A threonine lay at the heart of this site, on a mostly helical face of the target, where both chains of an antibody Fv converged on it. The target was a DUF1330 domain-containing protein from Alphaproteobacteria. All structures and all gains or losses in binding described here were computed, and no experiment checked them.

Target sequence: MAKGYMVVHLNVTDPEQFERYREKVPATIAKYGGRYLVRGGAMETMEGDELPPRTVMLEFDSVEQAKAWYTSPEYQEIIGLRLGASTGQAQIVEGID

Starting design: VH: EVQLQQSGAELVRPGALVKLSCKASGFDVKYYEIHWVKQRPEQGLELIGWINLSKGKLIYDPKFQDKASITADTSSNTAYLQLSSLTSEDTAVYYCARGVLGNINYWGQGTTLTVSS VL: DIKMTQSPSSMSASLGESVTITCKASRDIYAALSWYQQKPWKSPKTLIYYAKYLMDGVPSRFSGSGSGQDYSLTISSLESDDTATYYCLQGYSNPYTFGSGTKLELK

The two are predicted to dock like this:
């Protein structure tokens, strides 16, 4: 049973609004059984072009559960705070078991 | 509050072209799938296709690929469905709907299109 | 294209009964299935996403289950307000496709 991972690389453009998102998002993740593995920890570029400076990694019991979280009314109610306060990239990735 | 407000009913002749609109409020259309769904009288739901501007995706069901053109405009926060070469088979209610990862979570009120000679 | 086989096409049931509607996909869709309720002359309403999660405001007597190719919507303790047509949608592979619908009527 492979885990599901949400991998996000962000450049925060409005820190005050982003902080409002940061305060609200953990409850939505927990409701769907997710947990943080990385939450804006220090980053060192090893090869290639710099990624956006903030990395978040979440672990869910499955890809389906990660997608259910992303789709959920709880998360969708607050996602605008992130989308309006940052740029970057986000992916859901299947793990190994 | 998330809302999708669709344009008013249309009565058109066969062979004409029509453009239906779907104005979103409470969210930015750029970041969502905007689906168009056809329902003929007393029939089921058929997905025409969907657009997501932020992912650069525009998807049609093949049976609508020569009939429908889906676009969206971020400045007006509005999605559009254009239908061409209209026939009686195009008489239907057309819904727009907001989707996330292939799940529709909000529906417009529908636009009735009648194609009559 | 993924074909969705929804059954039954119609059914009648009594107030308080439990009813089950099924959708079978032509291949695995990995729980990427949603359920919709539509009353006459109204827009559809989303009940369930990702096979089993209820949308906000949907009564808990609605439940979804299934995996792989086989999915079900169950309405326990049927109420008169549940008279409607129900549709599934697979959201796994483009083009996304609806089931043909199940018309539920009270006896």

Residues are numbered sequentially along each chain, not by an antibody convention. Binder residues carry the prefix VH or VL, and all others belong to the target.

In the starting design, VH V100, L101 and N103 of CDR-H3 covered K67, Y70 and the central threonine, T71. VH Y31 and Y32 reached L83 and Q76, while VL Y49, Y50 and Y53 gathered around A68. VL M55 and D56 lay against P73. Each trial applied a few swaps to the baseline, the best design up to that point.

Trial 1 combined VH V100Y with VL A31R and was predicted to impair binding severely. VH V100 had rested against Y70 and T71, whereas VL A31, in CDR-L1, had only grazed E64. The variant could not be placed reliably on the target, so its contacts were unknown. A tyrosine ring may have been too bulky for the valine's space, although the arginine could also have contributed.

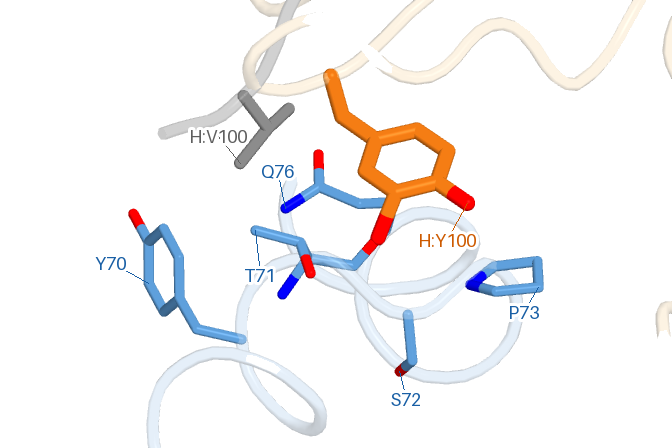
VH V100Y beside Y70, T71, S72, P73 and Q76, with the old side chain in gray, the new one in orange and target residues in blue. Here and below, any dashes link polar atoms that lie close in one sampled model; the text counts only contacts that most of the models share.

In trial 2, VH R98L and VL Y30N were predicted to weaken binding greatly. The original residues made only glancing contacts, VH R98 with Q76 and VL Y30 with E64, yet no dependable binding position emerged. Such light contacts did not explain the loss. An arginine at the base of CDR-H3 often supports the loop's shape, so an indirect effect was possible.

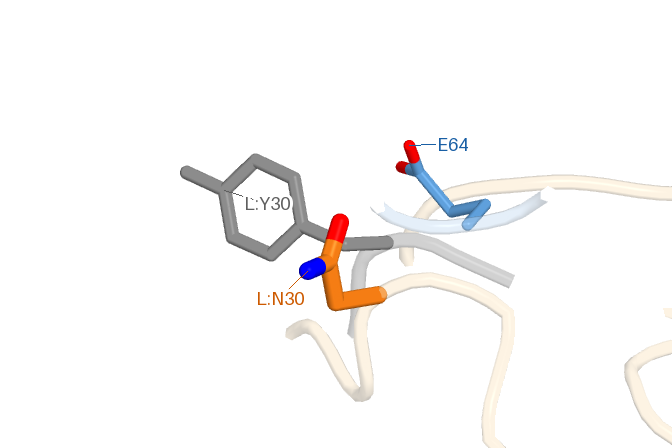
VL Y30N near the target's E64.

Trial 3, with VH Y31N and VL Y49H, was inferior by the score. The short asparagine hardly reached L83, against which the tyrosine had packed. The framework residue VL Y49 had lain across A68, T71, S72 and P73 and hydrogen-bonded to the target's Y32. Histidine kept the packing on A68, S72 and P73 but made its hydrogen bond to T71, while VH L101 replaced VH N103 in packing against that threonine. Reduced nonpolar coverage at either swapped position could have accounted for the decline.

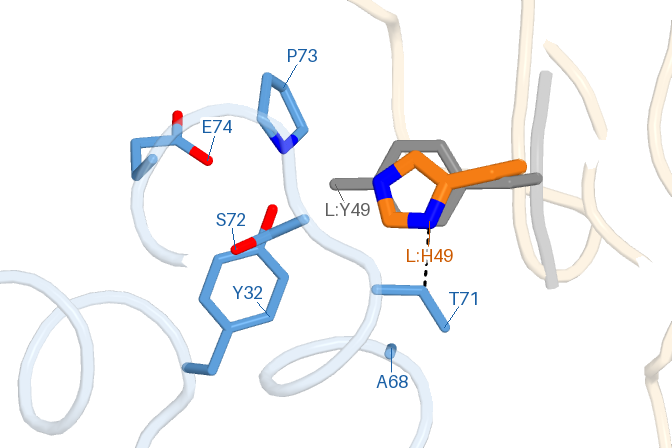
VL Y49H among the target's Y32, A68, T71, S72, P73 and E74.

VH R98T and VH N103S, in trial 4, brought a large predicted loss of binding. Both shortened side chains in CDR-H3, where arginine had brushed Q76 and asparagine had leaned on T71. With no trustworthy model of the complex, lost contact with T71 could not be distinguished from a change in the loop itself.

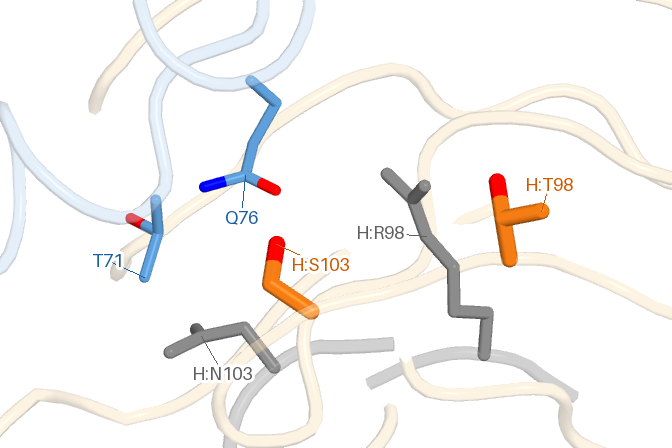
VH N103S and VH R98T with the target's T71 and Q76.

Trial 5 paired VH Y31L with VL Y49H and was far inferior by the score. Leucine, though hydrophobic, scarcely touched L83. This time the histidine retained the hydrogen bond to the target's Y32 and packed on that residue, A68, S72 and P73, but it lost T71, which VH L101 picked up. Preserving the hydrogen bond was evidently not enough. The variant differed from that of trial 3 only at VH 31, so leucine fared worse than asparagine in this setting, for reasons the contacts left unclear.

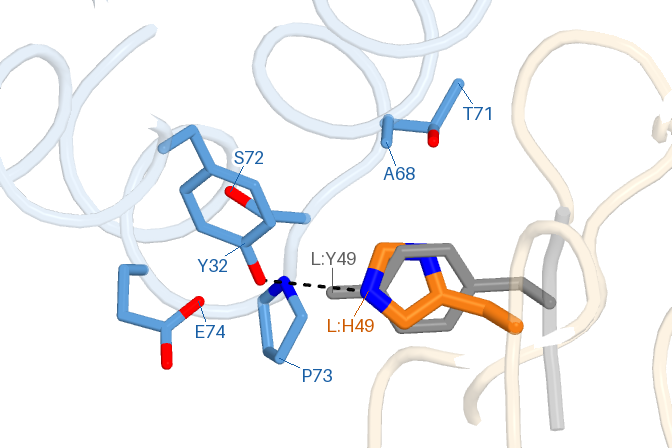
VL Y49H with the target's Y32, A68, T71, S72, P73 and E74.

The swaps of trial 6, VL Y49S and VL Y53F, were predicted to impair binding strongly, and the complex was left uncertain. Serine removed the ring that had spanned the surface from A68 to P73. Phenylalanine removed only a hydroxyl from the CDR-L2 residue lying against the target's Y32 and A68. The missing ring was the more drastic change and the likelier cause, but the two were not separated.

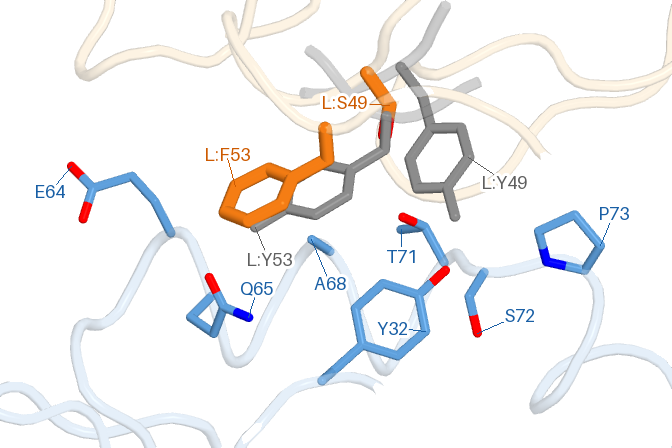
VL Y49S and VL Y53F facing the target's Y32, E64, Q65, A68, T71, S72 and P73.

With VH Y32D and VH L101K, trial 7 was predicted to weaken binding sharply. VH Y32 had both packed against Q76 and hydrogen-bonded to it, and VH L101 had nestled against K67 and Y70. No convincing arrangement was found for the variant. Aspartate probably lacked the tyrosine's reach, and lysine would have brought a positive charge into a nonpolar contact next to K67.

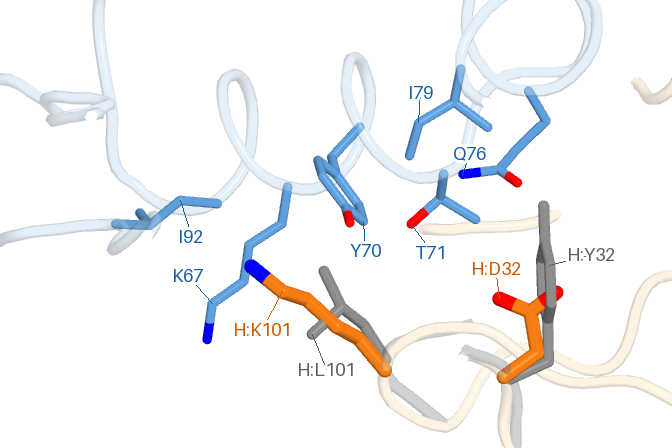
VH L101K and VH Y32D, overlaid on the baseline's pose, with K67, Y70, T71, Q76, I79 and I92.

Trial 8 introduced VH R98Y, VL A31K and VL D56I, and predicted binding fell steeply. VL D56 had touched P73 while sitting close to the like charge of E74, so isoleucine might have relieved a repulsion. The other swaps altered marginal contacts with Q76 and E64. The variant had no well-defined position on the target, and any benefit of removing the acid could not be judged.

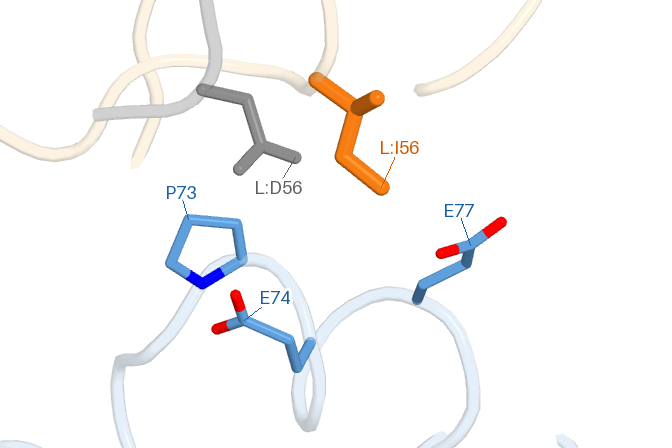
VL D56I near the target's P73, E74 and E77.

VH Y31W and VL Y50D made trial 9 much inferior by the score, with no reliable complex to inspect. Tryptophan enlarged the ring that had met L83, and aspartate eliminated the ring that had covered K67 and A68. Although an acid can pair with lysine, this part of the helix may have been better served by packing against the lysine's carbon chain and the alanine's methyl group.

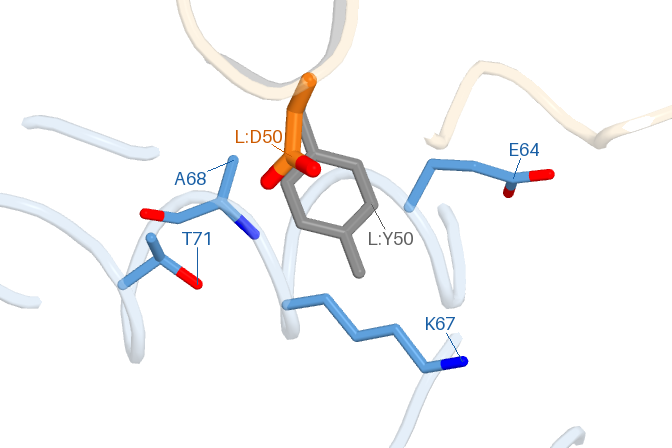
VL Y50D, superimposed on the baseline's pose, with E64, K67, A68 and T71.

In trial 10, VH L101D with VL Y50G was predicted to impair binding heavily. The leucine and tyrosine had both packed on K67, extending to Y70 and A68 respectively. The new contacts could not be established, but a short acid and a glycine would have stripped much of the nonpolar cover from this patch. Again, offering K67 an opposite charge did not rescue the design.

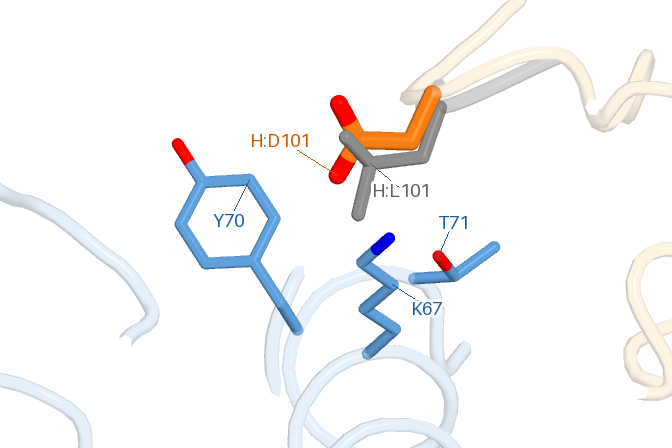
VH L101D, placed on the baseline's pose, beside K67, Y70 and T71.

Trial 11 joined VH V29I, VL Y30R and VL K52E and was predicted to improve binding. Where VL Y30 had merely skimmed E64, arginine packed against it and formed salt bridges with both E64 and the strand residue E94. Its long side chain and broad, positively charged tip suited this pair of acids. Neither VH 29 nor VL 52 made steady target contact before or after, so the arginine was the likeliest source of the gain, though it was not tested alone. All three swaps entered the baseline.

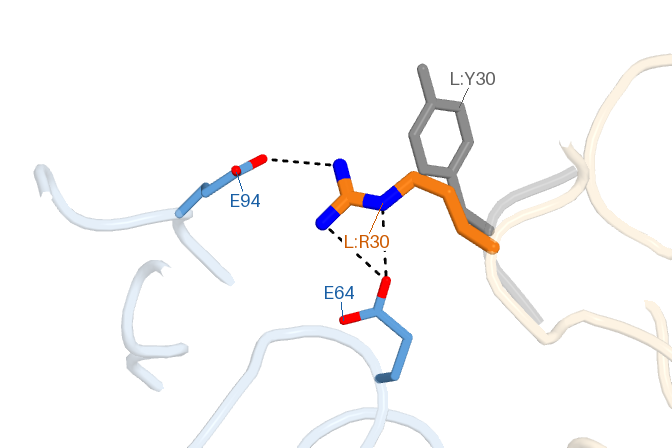
VL Y30R with the target's E64 and E94.

Against this new baseline, VH Y32N and VH R98Y in trial 12 were predicted to weaken binding greatly. Both positions faced Q76, which had received a hydrogen bond and packing from the tyrosine and a light touch from the arginine. The variant's placement was unresolved. Asparagine can form hydrogen bonds but may have been too short, and the ring at VH 98 may have disturbed CDR-H3.

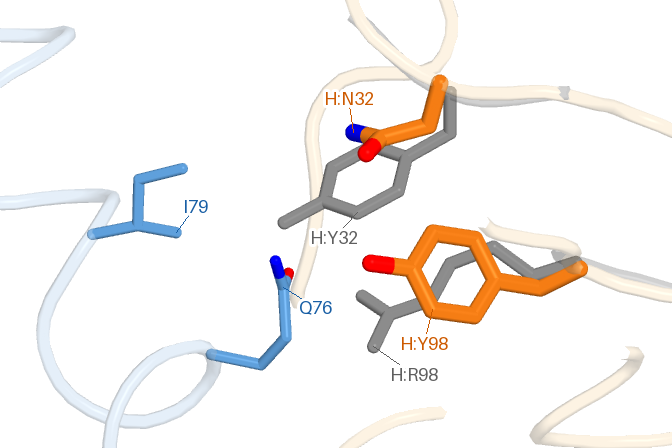
VH R98Y and VH Y32N, laid over the baseline's pose, with Q76 and I79.

Trial 13 carried VH R98S and VL R30H and proved far inferior by the score. Histidine still packed on E64, but the salt bridges to E64 and E94 disappeared, as expected of a shorter, mostly neutral side chain. Serine had no steady contact with the target. Elsewhere, VL Y49 lost A68, and VH L101 took over from VH N103 at T71. The result fitted a role for the salt bridges, although every variant lacking VH R98 had also done very poorly.

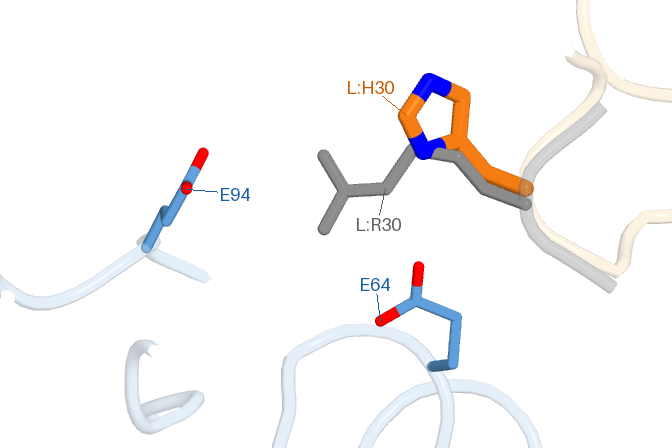
VL R30H opposite the target's E64 and E94.

For VH Y32F and VH N103S, in trial 14, the prediction was weaker binding. Without the hydroxyl, the VH 32 ring gave up its hydrogen bond and packing at Q76 and settled against L83. Serine retained only a faint contact with T71. VH R98 gained a hydrogen bond to Q76, which apparently did not make up for these losses.

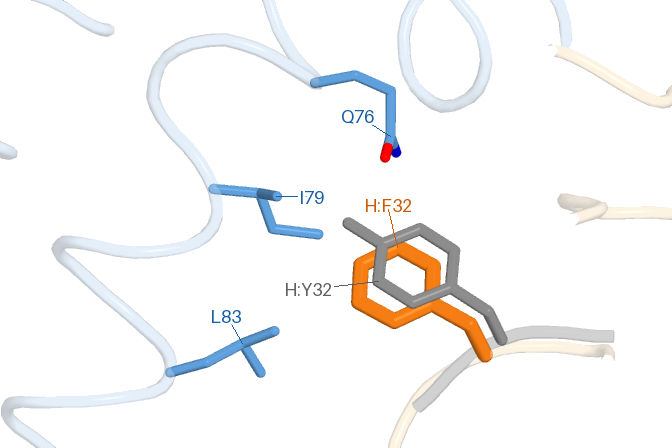
VH Y32F with the target's Q76, I79 and L83.

Trial 15, VL Y49F with VL Y50F, was predicted to strengthen binding. VL F49 lost the hydrogen bond to the target's Y32 but kept the packing on A68, T71, S72 and P73. VL F50 covered K67, A68 and T71, just as the tyrosine had in the baseline. The rings thus appeared to matter more than their hydroxyls. The contacts did not show the source of the gain, though phenylalanine may have cost less to remove from water. Both swaps were kept.

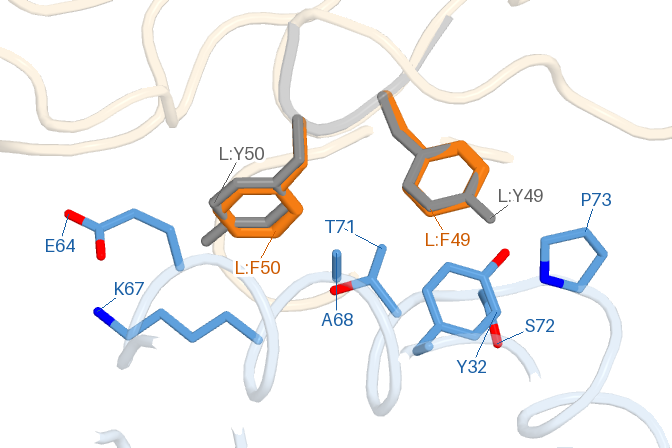
VL Y49F and VL Y50F against the target's Y32, E64, K67, A68, T71, S72 and P73.

This variant was the best design overall, superior to the start by the score, and carried VH V29I with VL Y30R, Y49F, Y50F and K52E. Its interface was modelled with confidence and included a hydrogen bond from VL Y53 to Q65.

Final design: VH: EVQLQQSGAELVRPGALVKLSCKASGFDIKYYEIHWVKQRPEQGLELIGWINLSKGKLIYDPKFQDKASITADTSSNTAYLQLSSLTSEDTAVYYCARGVLGNINYWGQGTTLTVSS VL: DIKMTQSPSSMSASLGESVTITCKASRDIRAALSWYQQKPWKSPKTLIFFAEYLMDGVPSRFSGSGSGQDYSLTISSLESDDTATYYCLQGYSNPYTFGSGTKLELK

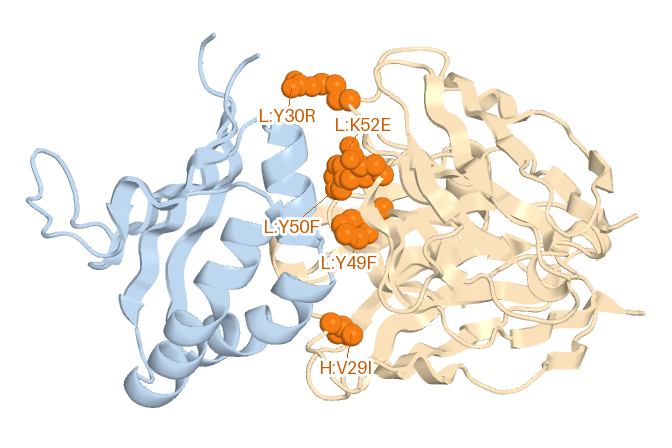
The whole final complex, with the target in pale blue, the binder in pale orange and side chains that differ from the start as orange spheres.

For this target, the predictions favored a largely nonpolar center with specific polar contacts at its edges. The helical surface from K67 to P73 was best served by phenylalanines at VL 49 and 50, with VL Y53 alongside, the aliphatic VH V100 and L101, and VH N103 against T71. At the edges, they favored arginine at VL 30 for E64 and E94, tyrosine at VH 32 for Q76, and tyrosine at VH 31 for L83. Because swaps were always tested together, these preferences remained inferences. The changes to avoid were shrinking the central rings, enlarging VH V100, putting charges in place of the residues packed on K67, removing the hydroxyl of VH Y32, and replacing VH R98, however little of the target it seemed to touch.